The target was a putative restriction endonuclease domain-containing protein from Cyanobacteriota.

Target sequence: MPGGTATHSAIAINISVFLGFLLRDRDFRLYNSDLRLWIPEYNCGTYTDLMIVNHEPEFNGDRKDEILNPLFIVEVLSPATEADDRGDKFRKYRSLPSFCE

Starting nanobody, numbered sequentially along the chain: QLQLVESGGGLVQAGGSLRLSCTASGRSNVMGWFRQGPGKEREFVALILVIGDGTYYADSVKGRFTISRDNAKNTLYLQMNSLKSEDTAVYYCAAGWIFSLRPRYYSYWGKGTRVTVSS

Backbone model:
């Protein structure tokens, strides 16, 4: 799990509680930063703070730790991950068919 | 290109109210308000999500500010009540595709509208 400040950790939890409650009666699944996102067009994996998946996750091959189909992405930067977030993350996310168009 | 145009800023006495508006030329996953006070960095105020019509607020404005959207007019609002001197800032409308409290994840920005709260 990536490192971060206590403040960023608390915010991530607050957002998780918020989204969990908001979407509690919908067929969505929420995943924290332990789940890797695979982006086939760029042949890369990345971690987000949270991902929302419609219905159920689509895994990359036989792995259960890497998914292909986020509907919605949450990014709360920590000092440890700021450099990774400056580049083309949004561009890469847009290549995923499931990402909200 | 998504264009955002804010309005409604002005001078108001502490304890007063203002309503900001932001008209958008297109759609996004997240719309929100950020503000930048004198000598400070741009900070998150409130956002609204396409998914679930959820609203999320900075702790400093909870209970005082209300974000809303008129989908027919493609217009975002921020109702600001019980204003304090620390709310003095330029308020920016922002839109993007990623739920974030950080300005850098928002692709589209208005030019801002100034709010001054006198004590």
């Amino acid at each position: 799990m990536p490192g971060g400040t206590a403040t960023h950790s608390a915010i991530a939890i607050n957002i998780s509680v918020f989204l969990g409650f908001l979407l509690r009666d919908r067929d969505f699944r929420l995943y924290n930063s332990d789940l890797r996102l695979w982006i086939p067009e760029y042949n890369c994996g990345t971690y987000t703070d949270l991902m929302i998946v419609n219905h159920e996750p689509e895994f990359n091959g036989d792995r259960k730790d890497e998914i292909l189909n986020p509907l919605f992405i949450v990014e709360v930067l920590s000092p440890a991950t700021e450099a990774d977030d400056r580049g083309d993350k949004f561009r890469k996310y847009r290549s995923l068919p499931s990402f909200c168009e | 290109q998504l264009q955002l145009v804010e309005s409604g800023g002005g001078l108001v006495q502490a304890g007063g109210s203002l309503r900001l508006s932001c008209t958008a030329s297109g759609r996004s996953n997240v719309m929100g308000w950020f503000r930048q006070g004198p000598g400070k960095e741009r900070e998150f105020v409130a956002l609204i999500l396409v998914i679930g019509d959820g609203t999320y607020y900075a702790d400093s404005v909870k209970g005082r500010f209300t974000i809303s959207r008129d989908n027919a007019k493609n217009t975002l609002y921020l109702q600001m009540n019980s204003l304090k001197s620390e709310d003095t800032a330029v308020y920016y409308c922002a839109a993007g595709w990623i739920f974030s409290l950080r300005p850098r994840y928002y692709s589209y920005w208005g030019k801002g509208t100034r709010v001054t709260v006198s004590s």

Every structure described here, and every gain or loss in stability, was computed rather than measured.

## Trial 1: Ile51Val/Gly54Asp

The starting nanobody served as the first template, the design to be mutated and compared against. Its Ile51 lay against target Leu23, Phe28 and Phe72, while its Gly54 grazed target Phe18 and Leu22. Ile51Val/Gly54Asp was predicted to destabilize the complex greatly, and no reliable binding arrangement emerged. Either shortening a hydrophobic side chain or putting a charge beside nonpolar residues could have been responsible.

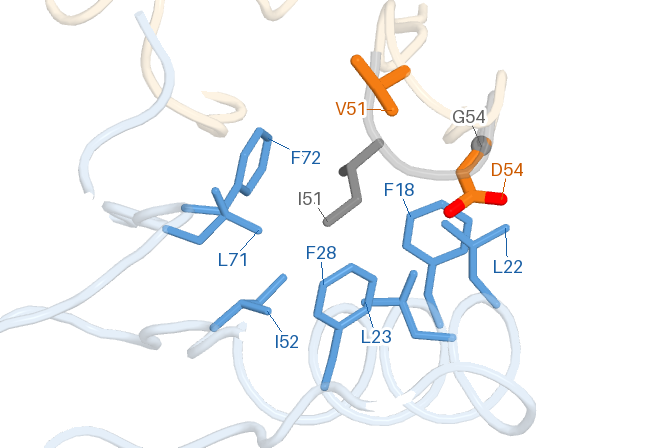
Ile51Val/Gly54Asp overlaid on the template near target Phe18, Leu22, Leu23, Phe28 and Phe72, with old side chains gray, new ones orange and target residues blue. The close-ups each come from a single predicted structure, whose polar contacts are dashed; some don't hold up in repeat predictions, and the text doesn't count them.

## Trial 2: Tyr106Phe

Tyr106Phe removed a hydroxyl from a binder residue that had no consistent contact with the target. The prediction was a large destabilization, with the nanobody's placement left uncertain. The interface contacts did not explain this result.

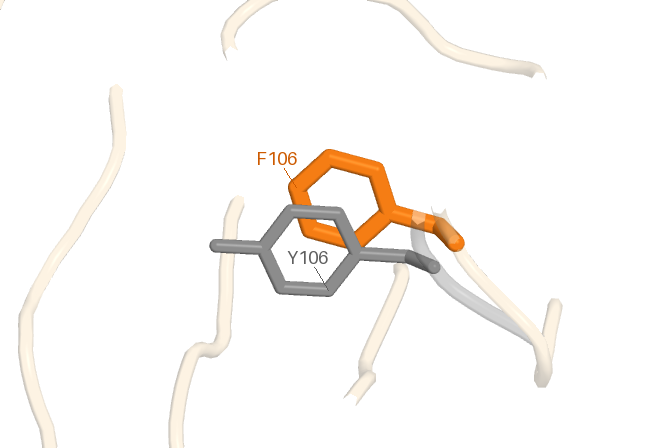
Tyr106Phe, with no target residue near enough to be drawn.

## Trial 3: Gly54Asp

Gly54Asp was made alone, at the glycine that skimmed target Phe18 and Leu22. It was predicted to destabilize the complex severely, leaving no dependable structure. This mutation was therefore enough to account for trial 1, although Ile51Val might also have contributed. The site may lack room for a side chain, and a carboxylate is costly to bury against hydrophobic groups.

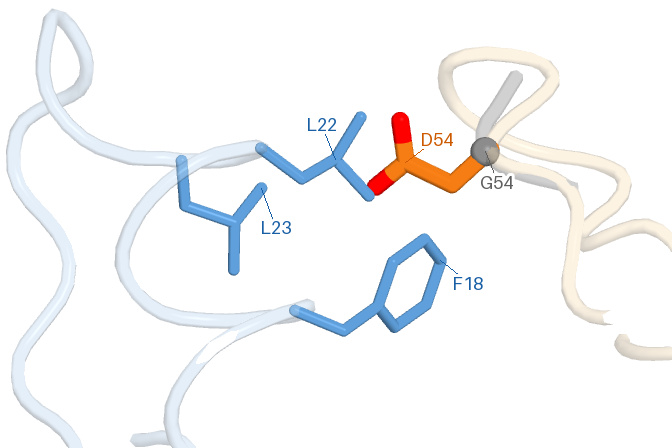
Gly54Asp overlaid on the template beside target Phe18, Leu22 and Leu23.

## Trial 4: Asn29Phe

Binder Asn29 rested on target Phe72, and Asn29Phe exchanged its small amide for an aromatic ring. Predicted stability fell sharply, and the binder could not be positioned with confidence. Aromatic rings often pair well, but only where there is space, which may have been lacking here.

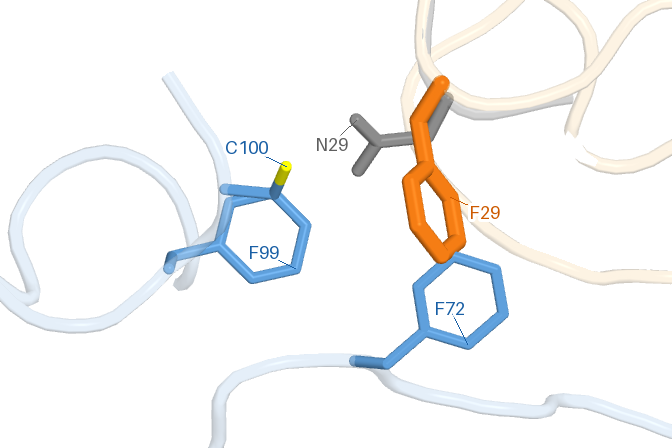
Asn29Phe overlaid on the template near target Phe72, Phe99 and Cys100.

## Trial 5: Ile51Leu/Tyr56Ser/Ser107Gly

Ile51Leu/Tyr56Ser/Ser107Gly altered the isoleucine on target Leu23, Phe28 and Phe72, the tyrosine on target Ile15 and Phe18, and a serine that just reached target Phe90. Together they were predicted to destabilize the complex greatly. No trustworthy contacts could be read. Loss of the tyrosine ring from a hydrophobic surface was a plausible cause, but it was not tested separately.

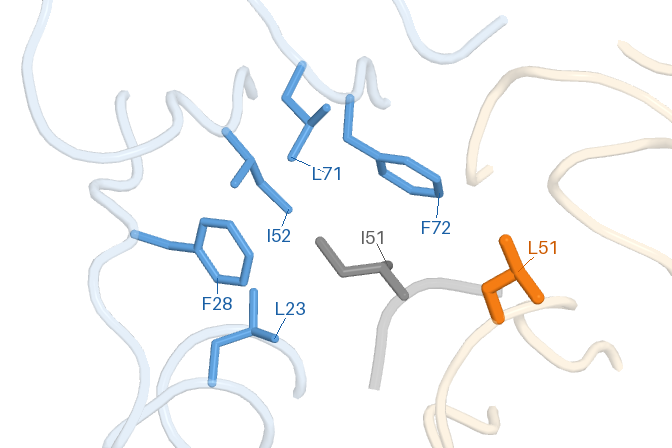
Ile51Leu overlaid on the template among target Leu23, Phe28 and Phe72.

## Trial 6: Gly52Pro/Tyr56Asn/Leu101Gln

In the template, Gly52 brushed target Leu22 and Arg26, Tyr56 covered target Ile15 and Phe18, and Leu101 also met that Ile15. Gly52Pro/Tyr56Asn/Leu101Gln brought a large predicted destabilization and no well-defined binding mode. Polar amides probably suited this hydrophobic helix face poorly, though proline's restriction of the backbone could also have mattered.

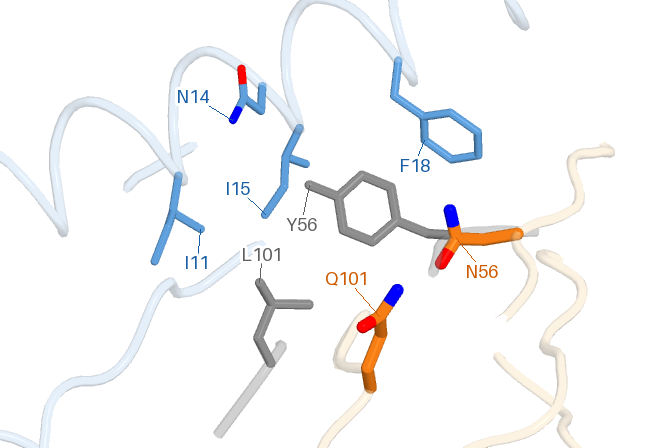
Tyr56Asn and Leu101Gln with target Ile11, Asn14, Ile15 and Phe18.

## Trial 7: Ile51Met/Tyr56Ser

Ile51Met/Tyr56Ser put a flexible side chain where isoleucine had met target Leu23, Phe28 and Phe72, and removed the ring lying on target Ile15 and Phe18. The complex was predicted to be far less stable, and its geometry was unresolved. Because trial 5 shared Tyr56Ser, suspicion fell on that mutation, but both trials also changed binder position 51.

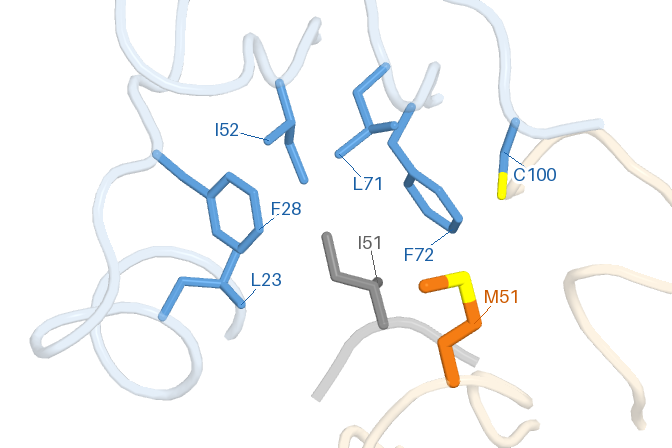
Ile51Met overlaid on the template near target Leu23, Phe28, Leu71 and Phe72.

## Trial 8: Arg102Leu

Binder Arg102 lay along target Val76 and Leu77, and Arg102Leu made it shorter and uncharged. This mutation was predicted to stabilize the complex, and the variant became the template. Leu102 made only glancing contact with target Val76, Leu77 and Ser78, while binder Tyr105 gained packing against target Arg86. The benefit may thus have come less from leucine's own contacts than from removing a long, positively charged side chain near a loop that carries its own arginine.

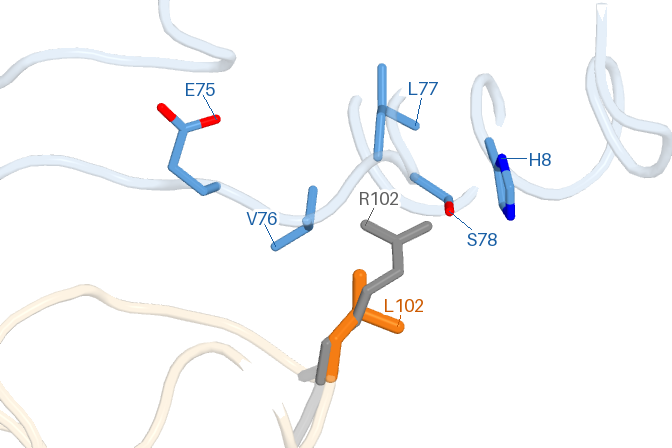
Arg102Leu beside target Glu75, Val76, Leu77 and Ser78.

## Trial 9: Leu49Val/Tyr105Arg

Leu49Val/Tyr105Arg shortened a leucine that touched target Phe18 and Phe72 and replaced the tyrosine lying on target Glu75 and Arg86. The pair was predicted to stabilize the complex, so both joined Leu102 in the template.

Val49 kept the contact with target Phe72. Arg105 formed a salt bridge with target Glu75, though it also approached the like charge of target Lys89. Binder Ile51, Leu101 and Leu102 gained packing on target Leu71, Ile11 and Leu77, respectively. Either the salt bridge or an easier fit around the smaller valine could have supplied the gain.

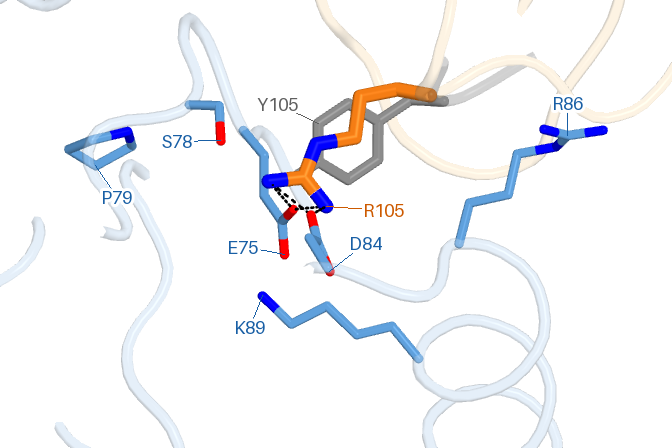
Tyr105Arg with target Glu75, Arg86 and Lys89.

## Trial 10: Phe99Trp/Arg104Lys

Binder Phe99 sat among target Ile15, Phe18, Phe72 and Val74, and its backbone hydrogen-bonded to the backbone of target Ile73 and Glu75. Binder Arg104 hydrogen-bonded to target Ser78. Phe99Trp/Arg104Lys was predicted to be strongly destabilizing, and no credible arrangement remained. The larger indole might have pushed the paired backbones apart, although a contribution from lysine could not be excluded.

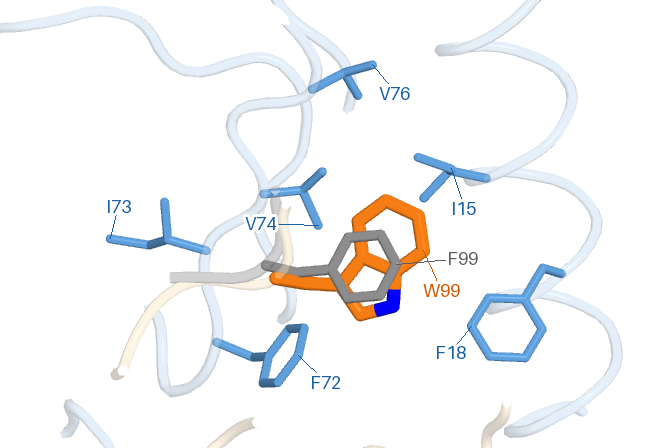
Phe99Trp overlaid on the template among target Ile15, Phe18, Phe72 and Val74.

## Trial 11: Gly54Ile/Tyr56Ser/Leu102Ile

Gly54Ile/Tyr56Ser/Leu102Ile changed the glycine near target Phe18 and Leu22, the tyrosine on target Ile15 and Phe18, and the leucine on target Leu77 and Ser78. A steep loss of stability was predicted, without a reliable placement for the binder. This fitted the earlier losses involving binder positions 54 and 56, so little could be concluded about Ile102.

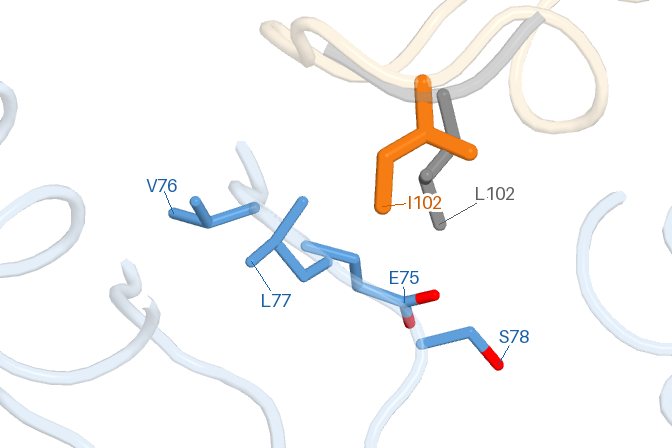
Leu102Ile overlaid on the template beside target Val76, Leu77 and Ser78.

## Trial 12: Ile98Leu

Binder Ile98 nestled against target Ile73, Val74, Glu75 and Tyr93. Ile98Leu, which keeps the size but moves the branch point, was predicted to destabilize the complex greatly. Its new contacts could not be assigned. Since the two residues are similarly hydrophobic, the site probably depended on isoleucine's shape, or on the preference of β-branched residues for an extended backbone.

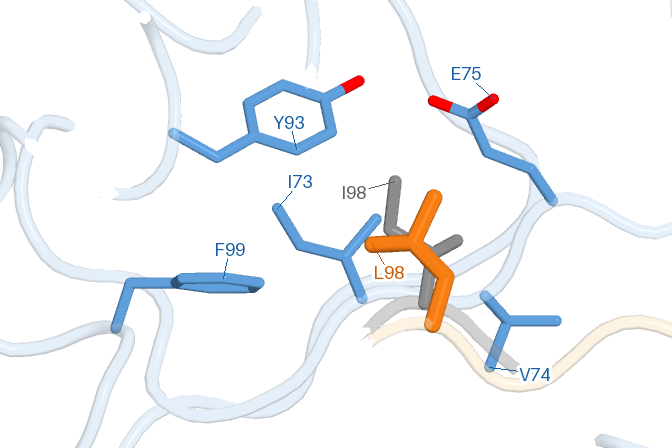
Ile98Leu with target Ile73, Val74, Glu75 and Tyr93.

## Trial 13: Leu101Asn

Leu101Asn replaced the leucine touching target Ile11 with a polar residue of roughly similar shape. The computed result was a much less stable complex of uncertain structure. An amide gives up hydrogen bonds to water when buried, and an isoleucine side chain offers none in return, so this position probably needed a nonpolar group.

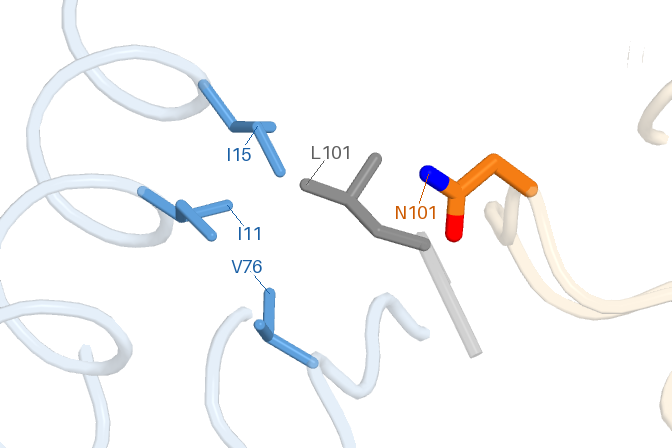
Leu101Asn near target Ile11, Ile15 and Val76.

## Trial 14: Tyr56Ile/Arg104Lys

Tyr56Ile/Arg104Lys kept a hydrophobic group where tyrosine had covered target Ile15 and Phe18, and a positive charge where arginine had hydrogen-bonded to target Ser78. These mutations were predicted to destabilize the complex severely, and gave no convincing binding mode. Isoleucine lacks the ring's broad face and lysine lacks arginine's hydrogen-bonding geometry, so either could have been the cause.

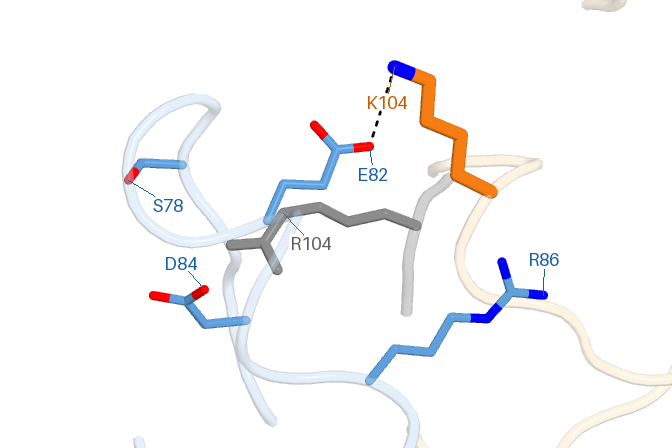
Arg104Lys with target Ser78, Glu82, Asp84 and Arg86.

## Trial 15: Asn29Asp/Trp97Val/Ser100Tyr

Binder Asn29 touched target Phe72, binder Trp97 spread over target Phe90, Phe99 and Cys100, and binder Ser100 hydrogen-bonded to the backbone of target Glu75 and Val76. With Asn29Asp/Trp97Val/Ser100Tyr, predicted stability dropped greatly and the interface could not be defined. A new charge beside a ring, a lost aromatic surface and crowding at the serine site were all possible explanations.

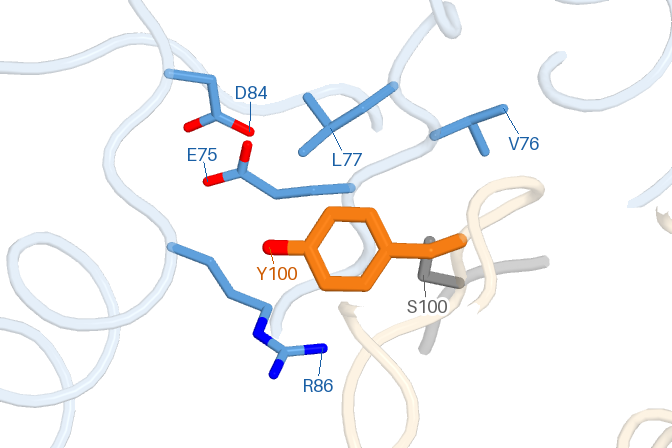
Ser100Tyr near target Glu75, Val76, Leu77 and Arg86.

## Trial 16: Leu102Ser/Arg104Glu/Arg105Tyr

In the template, Leu102 lay on target Leu77 and Ser78, Arg104 hydrogen-bonded to that serine, and Arg105 paired with target Glu75 near target Lys89. Leu102Ser/Arg104Glu/Arg105Tyr was predicted to stabilize the complex. All three mutations were carried forward, along with Val49.

Ser102 kept the packing on target Leu77 and Ser78 and added a hydrogen bond to the latter's backbone. Glu104 lay against target Ser78 and Arg86, and the restored Tyr105 touched both as well as target Glu75. Binder Ile51 lost contact with target Ile52, and binder Ile98 with target Val74. The new hydrogen bond and reduced positive charge near target Arg86 and Lys89 may have helped, but no mutation was isolated. The salt bridge from trial 9 was evidently dispensable in this combination.

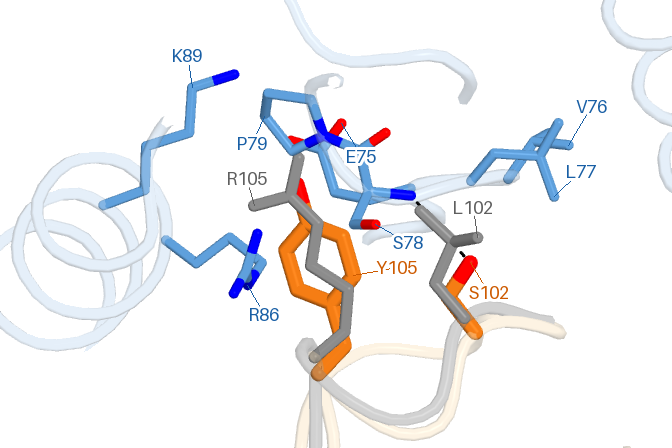
Arg105Tyr and Leu102Ser with target Glu75, Leu77, Ser78, Arg86 and Lys89.

## Trial 17: Asn29Trp/Gly54Leu/Ser102Val

Asn29Trp/Gly54Leu/Ser102Val enlarged the asparagine on target Phe72, the glycine near target Phe18 and Leu22, and the serine on target Leu77 and Ser78. The combination was predicted to destabilize the complex greatly.

Trp29 reached target Leu71 and Phe72, Leu54 met target Ile15 and Phe18, and Val102 touched target Leu77 and Arg86 without serine's hydrogen bond. Other packing appeared too, but binder Val49 and Ile51 both left target Phe72, and Ile51 traded target Leu23 for Leu22. The added bulk seemed to have shifted the binder, creating new hydrophobic contacts at the expense of better-fitting ones.

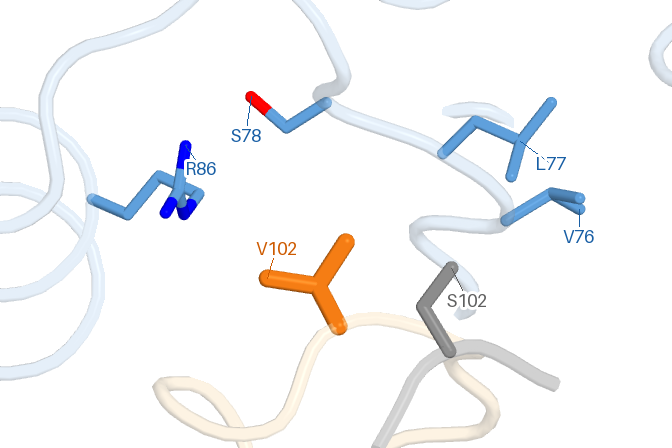
Ser102Val beside target Val76, Leu77, Ser78 and Arg86.

## Trial 18: Phe99Tyr

Phe99Tyr added a hydroxyl to the binder ring seated on target Ile15, Phe72 and Val74. A large destabilization was predicted, and the nanobody had no clear position. This nonpolar pocket probably offered neither room nor a hydrogen-bond partner for the hydroxyl. A tight fit would also agree with the tryptophan variant in trial 10.

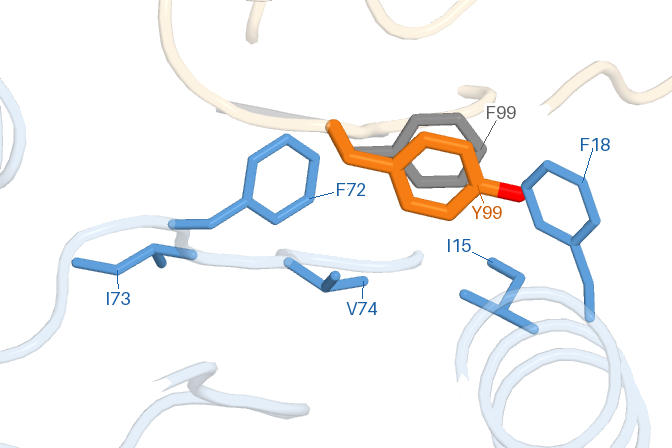
Phe99Tyr overlaid on the template among target Ile15, Phe18, Phe72 and Val74.

## Trial 19: Ile51Leu/Ser100Ala

Binder Ile51 contacted target Leu23, Phe28 and Phe72 and made a backbone hydrogen bond to target Arg26, while binder Ser100 bonded to the backbone of target Glu75 and Val76. Ile51Leu/Ser100Ala was predicted to leave the complex far less stable.

Leu51 retained only target Leu23 and Phe28, and Ala100 scarcely reached target Glu75. Binder Trp97 gained contact with target Glu101, and binder Leu101 moved from target Ile11 to Ile15. The missing hydrogen bonds and the poorer packing at position 51 could each have contributed.

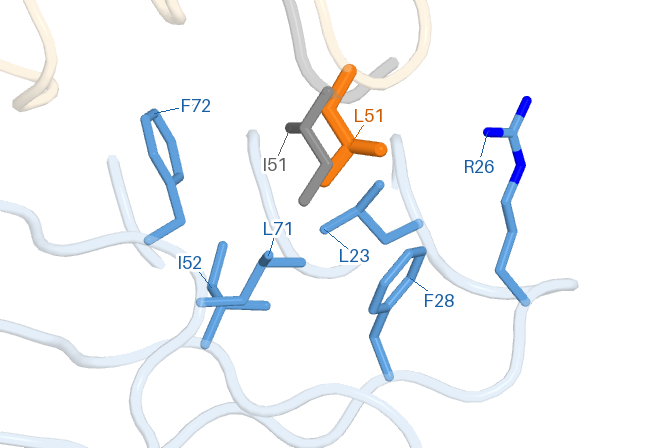
Ile51Leu with target Leu23, Arg26, Phe28 and Phe72.

## The best design and what the target favors

The best design came from trial 16 and was predicted to form a far more stable complex than the start, with moderate confidence in its interface. Its net mutations were Leu49Val/Arg102Ser/Arg104Glu.

Final sequence: QLQLVESGGGLVQAGGSLRLSCTASGRSNVMGWFRQGPGKEREFVALIVVIGDGTYYADSVKGRFTISRDNAKNTLYLQMNSLKSEDTAVYYCAAGWIFSLSPEYYSYWGKGTRVTVSS

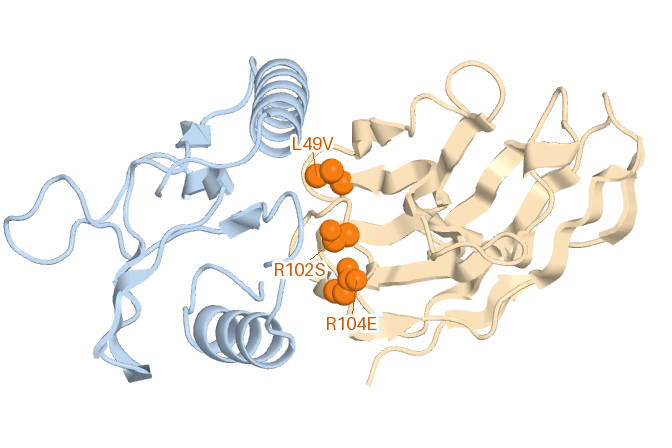
The whole final complex, with the target pale blue, the binder pale orange and side chains that differ from the start as orange spheres.

The predictions favor a binder whose residues 97 to 101 run along target residues 73 to 76 and pair with their backbone. Ile98, Phe99 and Leu101 have the clearest support, since a single substitution at each was strongly destabilizing in the predictions. These positions appear to need closely fitting nonpolar side chains. The large ring of Trp97 and the small hydroxyl-bearing Ser100 also look worth keeping, although both were changed only in combinations.

The hydrophobic surface around target Ile15, Phe18, Leu23, Phe28 and Phe72 was best covered by binder Val49, Ile51 and an aromatic Tyr56, with Asn29 and Gly54 kept small. Near target Ser78 and Arg86, the predictions favor less positive charge on the binder, with Ser102, Glu104 and Tyr105 as the best set tried.

They disfavor added bulk at binder positions 29, 54 and 99, altered branching at 98 and a polar amide at 101. They also favor retaining binder Tyr106, even though it made no steady contact with the target.